Side-chain preferences of a nanobody against a RES domain-containing protein

A tyrosine stood out among the helical residues of the binding site, where it shared a largely nonpolar surface with methionine, leucines and valines. The target was a RES domain-containing protein from a Deltaproteobacteria bacterium, and the binder was a 120-residue nanobody. All structures and binding outcomes described here came from computation, not from experiment.

Target sequence: MIRAWRIVNARNTTTAFSGDGSRRSGGRWNSRGYRAVYLADSLALATLEVMVHGVSYATLQNYVCIVATIPKKIIQEVDLKSLPRNWQDDLPPAEVRELGDRWLNEQKSAALKVPSAVIPVEFNYVLNPRHKDFRKIEIAEPLSLVFDKRLFGPRQY

Starting nanobody: QVQLVETGGGLVQAGGSLRLSCAASGNTSSVFAIGWFRQAPGKQRELVAAIMSSGGTGYADSVKGRFTISRDNTKGSVYLQMNSLKPEDTAVYYCAALEQGPRTTIQIYWGRGTQVTVSS

Residues were numbered sequentially along each chain, without an antibody scheme. Initially, the binder's I108 and W110 rested against that tyrosine, target Y57. The binder's framework covered target M51 and V52, its CDR2 loop faced L48, I119 and E122, and its CDR3 loop ran along L143 to F147. Each design was made from, and compared with, the best one so far, called the working design. All mutations were in the binder.

The G56T variant showed greatly reduced predicted binding. This CDR2 glycine had only grazed target I119 and V121, and threonine packed against both. However, binder S54 lost its hydrogen bond to target E122, and binder Q100 left target L43. The branched side chain may have displaced the binder, and glycine was retained.

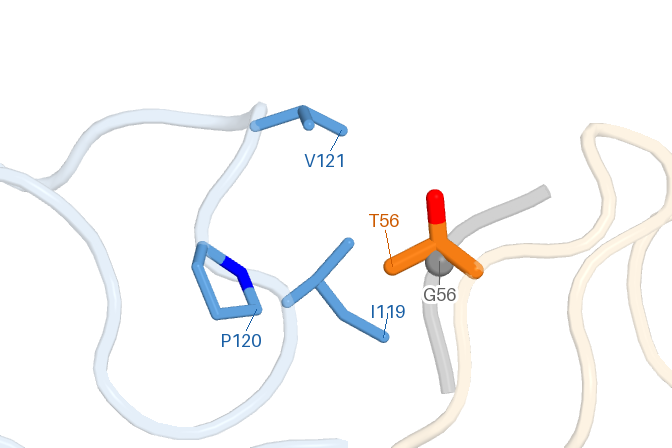
G56T beside target I119, P120 and V121, with the old side chain in gray, the new one in orange and target residues in blue. Here and below, any dashes link polar atoms that lie close in one sampled model; the text goes by what most predictions agree on, which may be fewer bonds.

If R103F were made in CDR3, the binder was predicted to bind worse. Arginine had no stable target contact, whereas phenylalanine leaned on target L143. That nonpolar contact did not explain the decline, and arginine stayed.

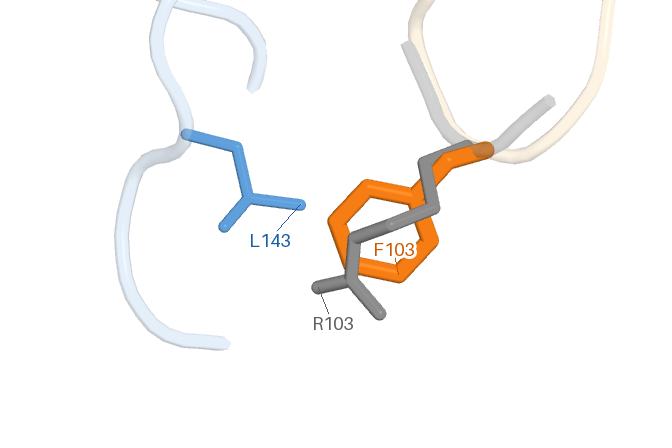
R103F beside target L143.

Our model estimated that G58A in CDR2 boosted binding. Glycine had skimmed target V118 and I119, and the added methyl group settled on I119, plausibly filling a small hydrophobic gap. Binder M52 also reached target E122, while binder Q107 gained a hydrogen bond to target D148 and packing on L151. G58A entered the working design.

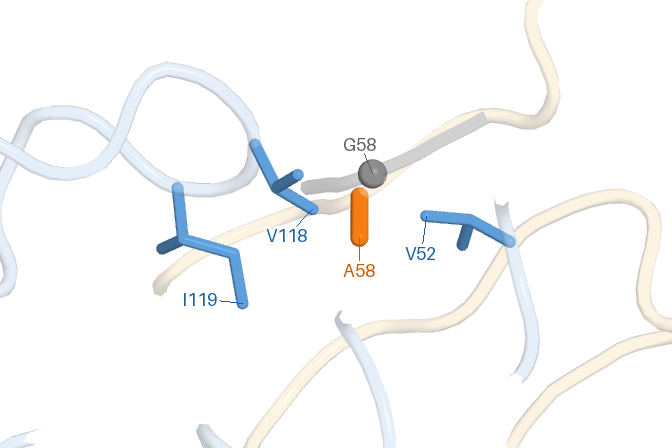
G58A with target V52, V118 and I119.

For predicted binding, I108F in CDR3 was beneficial. Isoleucine had lain against target Y57 and F147; phenylalanine kept Y57 and exchanged F147 for L60. Binder R45 formed a backbone hydrogen bond with Y57, although binder T104 lost its hold on target L143, S144 and V146. The broad ring seemed to suit the tyrosine and leucine well enough to outweigh this, and it was carried forward.

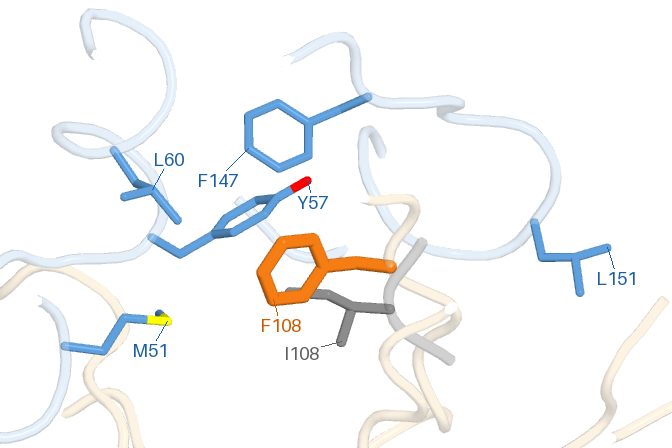
I108F among target M51, Y57, L60, F147 and L151.

The F108L variant's affinity was estimated to be lower than that of the working design. Leucine gave up target L60 and returned to the Y57 and F147 pairing seen with isoleucine. Binder T104 and I106 regained hydrogen bonds to the target backbone, but I106 lost packing on target T47 and L145. Hydrophobicity alone appeared insufficient at position 108, so phenylalanine remained.

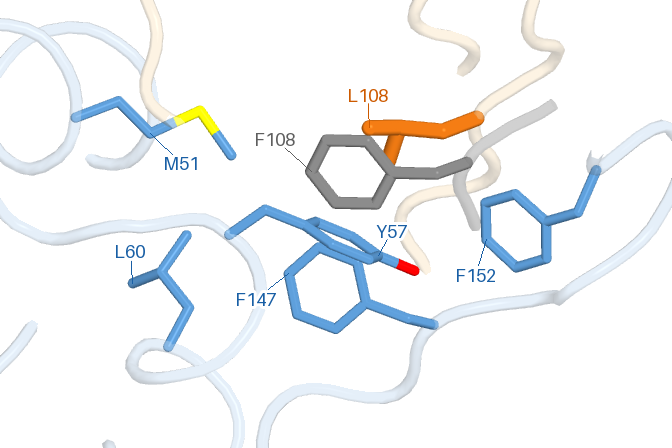
F108L among target M51, Y57, L60, F147 and F152.

The binder bearing A58G and F108Y was predicted to underperform the working design by a wide margin. No reliable bound arrangement emerged, so new contacts could not be read. One mutation removed the methyl group on target I119, and the other added a hydroxyl to the ring against target Y57 and L60. Burying that polar group might have been costly, but the two effects could not be separated. Neither mutation was kept.

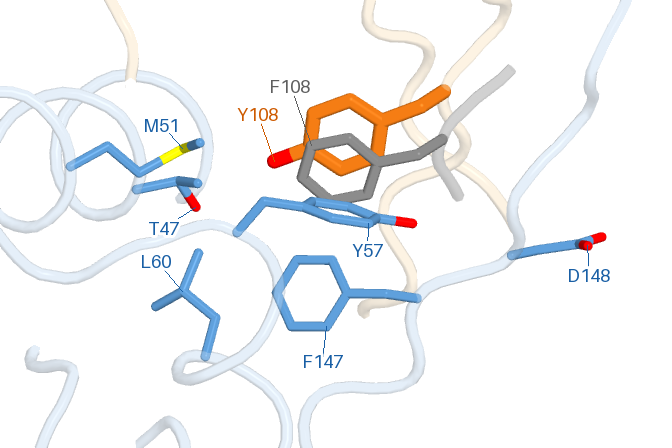
F108Y with target T47, M51, Y57, L60, F147 and D148.

The variant with M52L in CDR2 and Q107K in CDR3 showed essentially unchanged predicted binding. Methionine had touched target A44, L48, I119 and E122, of which the shorter leucine kept L48 and I119. Lysine lost glutamine's contact with target D148 and formed no lasting salt bridge despite its opposite charge. The lost contacts seemed dispensable, and the working design stood.

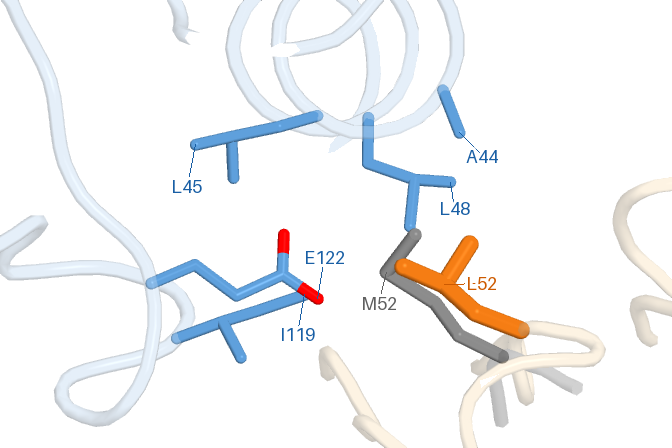
M52L with target A44, L45, L48, I119 and E122.

If T57I in CDR2 and Y109F in CDR3 were made, the binder was expected to bind about equally well. Residue 57 merely brushed target V118 and I119 in either form, and neither ring at 109 held a steady contact. Greater hydrophobicity probably had little to act on, and new contacts from binder D61 to target H53 and binder Q107 to target F147 brought no clear benefit. The pair was not adopted.

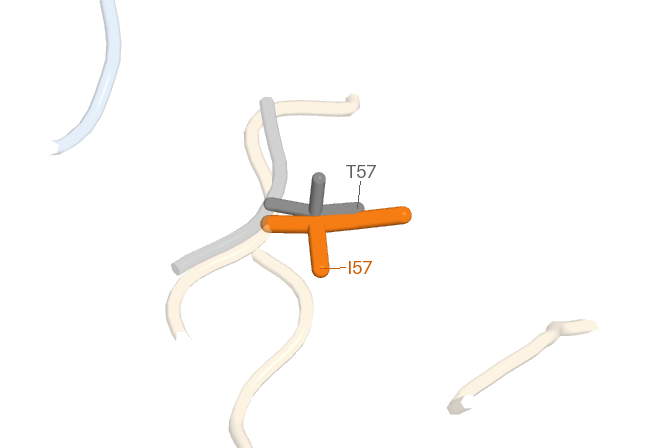
T57I, with no target residue near enough to be drawn.

Our model estimated that M52R and A58P together strengthened binding. Arginine preserved methionine's packing on target L48 and I119 and formed a salt bridge with E122, as suited a long nonpolar stem with a charged tip. Proline extended alanine's contact with I119 to target L48 and V118, and may have stiffened CDR2. Binder A50 lost its contact with L48, and binder S54 its hydrogen bond to E122. Both mutations were carried forward, with their separate contributions unknown.

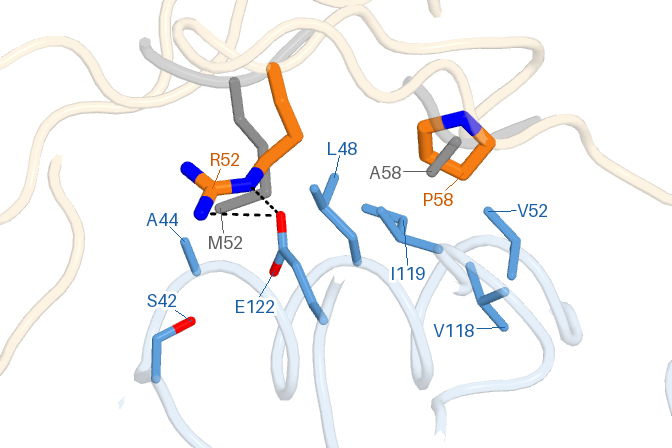
M52R and A58P with target S42, A44, L48, V52, V118, I119 and E122.

For predicted binding, the CDR3 pair L98Y and T105V was very harmful. Leucine had lightly touched target M51, and threonine had lain loosely beside target L43, S144, L145 and F147. The variant could not be placed on the target with confidence. The bulky tyrosine might have crowded the interface, but neither mutation was tested alone, and both were discarded.

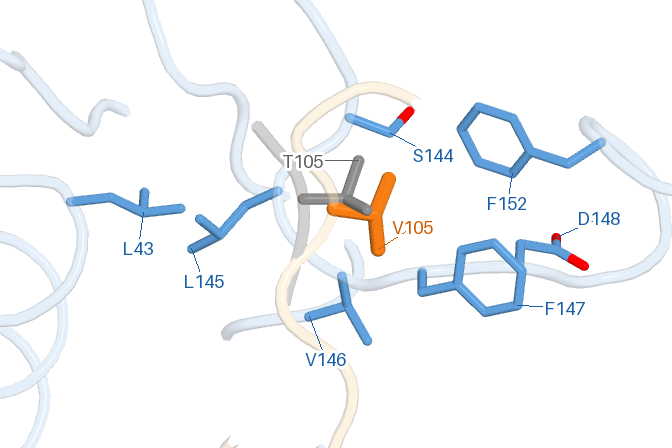
T105V laid onto the earlier design's pose, near target L43, S144 to D148 and F152.

With P58L and T105V, affinity was estimated to be lower than that of the working design. Leucine kept proline's partners and added target V52, while valine packed on target F147, which threonine had only skirted. Binder I106 lost target T47. The extra nonpolar contact did not account for the result, although losing proline's rigidity might have mattered. The working design was left unchanged.

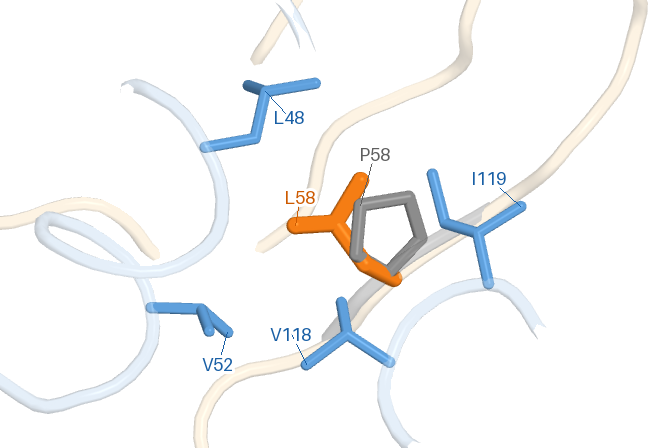
P58L with target L48, V52, V118 and I119.

The binder bearing R103L was predicted to fall far short of the working design. Arginine had made only glancing contact with target L143, and the leucine variant gave no dependable pose. Together with R103F, this suggested that the position preferred a charged or polar side chain, for reasons the contacts did not reveal. Arginine was again retained.

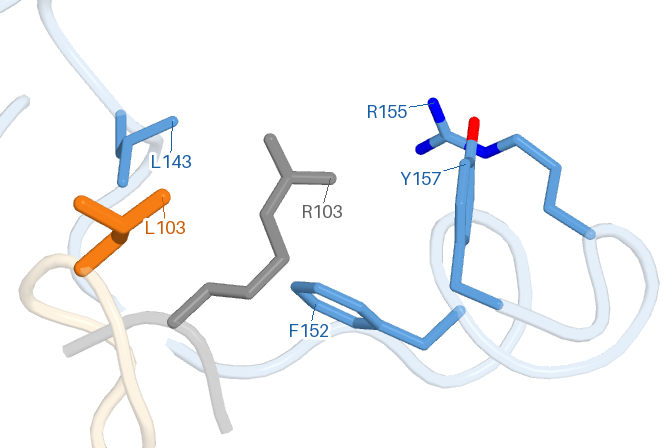
R103L laid onto the earlier design's pose, near target L143, F152, R155 and Y157.

The variant with G56S and T104N showed improved predicted binding. Serine packed on target I119, which glycine had only approached, and may have fitted more easily than the branched threonine tried earlier. At 104, threonine had been loosely surrounded by target W5, L43, V67 and L143, whereas asparagine hydrogen-bonded to W5. Binder P58 lost target L48 and V118, and binder I106 lost T47. Both mutations were adopted, though neither could be credited alone.

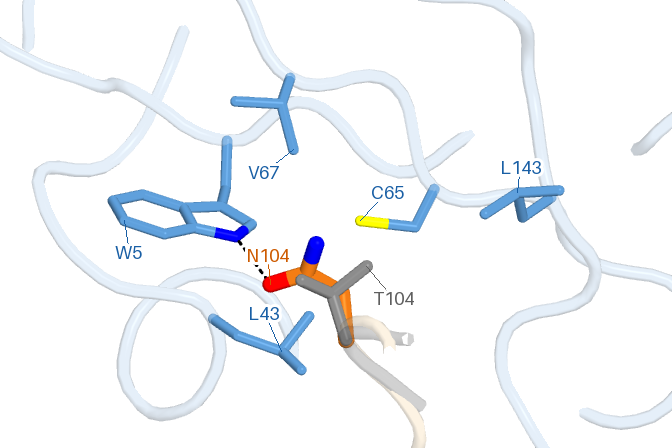
T104N with target W5, L43, C65, V67 and L143.

If Y59E were made in CDR2, the binder was expected to bind about as well as before. Tyrosine and glutamate both sat at the margin of target V52, which probably explained the tolerance of so different a side chain. Nearby, binder D61 gained hydrogen bonds to the target's V52 backbone and H53 without evident advantage. Tyrosine was kept.

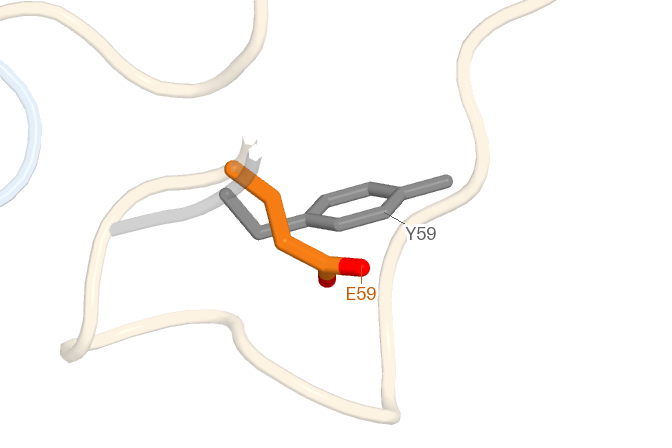
Y59E, with no target residue close enough to be drawn.

Our model estimated that F108I diminished binding. Phenylalanine now spanned target M51, Y57, L60 and V146, while isoleucine reached only Y57 and F147. Binder W110 gained target P154, and binder Q44 lost target A58. This reversal supported the inference that the ring filled the site better than a branched aliphatic chain, and phenylalanine stayed.

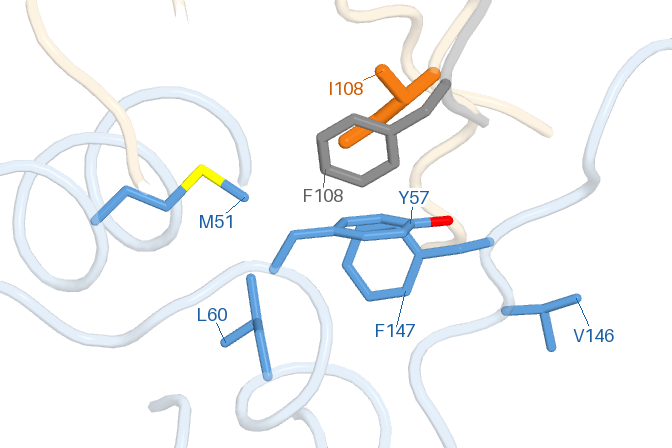
F108I among target M51, Y57, L60, V146 and F147.

The best design overall carried M52R, G56S, G58P, T104N and I108F. It had a confidently modelled interface and was predicted to bind far better than the starting nanobody.

Final nanobody: QVQLVETGGGLVQAGGSLRLSCAASGNTSSVFAIGWFRQAPGKQRELVAAIRSSGSTPYADSVKGRFTISRDNTKGSVYLQMNSLKPEDTAVYYCAALEQGPRNTIQFYWGRGTQVTVSS

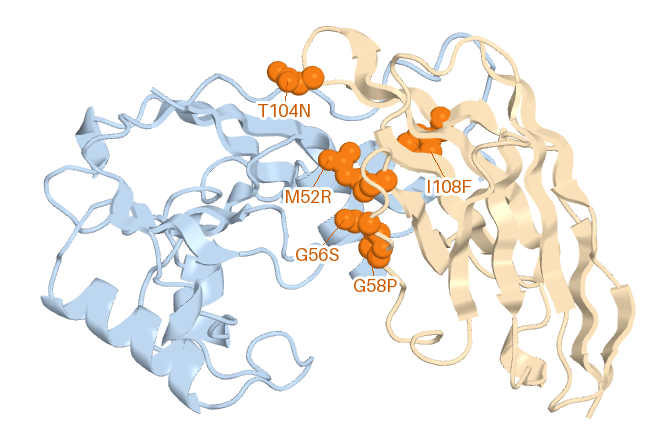
The whole final complex, with the target in pale blue, the binder in pale orange and side chains that differ from the start as orange spheres.

The predictions favored an interface centered on phenylalanine at binder position 108, against target M51, Y57, L60 and V146. Around it, the binder's nonpolar F37, L47 and W110 covered target M51, V52 and Y57, and its I106 lay on target L43 and L145. Binder Q44 and R45 supplied hydrogen bonds, and binder K64 paired with target D90. Near target I119, the favored binder residues were compact, serine at 56 and proline or alanine at 58, alongside an arginine at 52 that reached target E122. Asparagine at 104 offered a polar partner to target W5. Support for R52, S56, P58 and N104 came only from paired mutations.

The predictions argued against leucine or isoleucine at binder position 108, threonine at 56 and hydrophobic replacements for R103. Tyrosine at 98 or 108, leucine at 58 and valine at 105 were suspect, but appeared only in combinations. The substitutions tried at 57, 59, 107 and 109 offered little. Added nonpolar contact was therefore no guarantee of better predicted binding, which appeared to depend on matching the size and polarity of each side chain to its part of the site.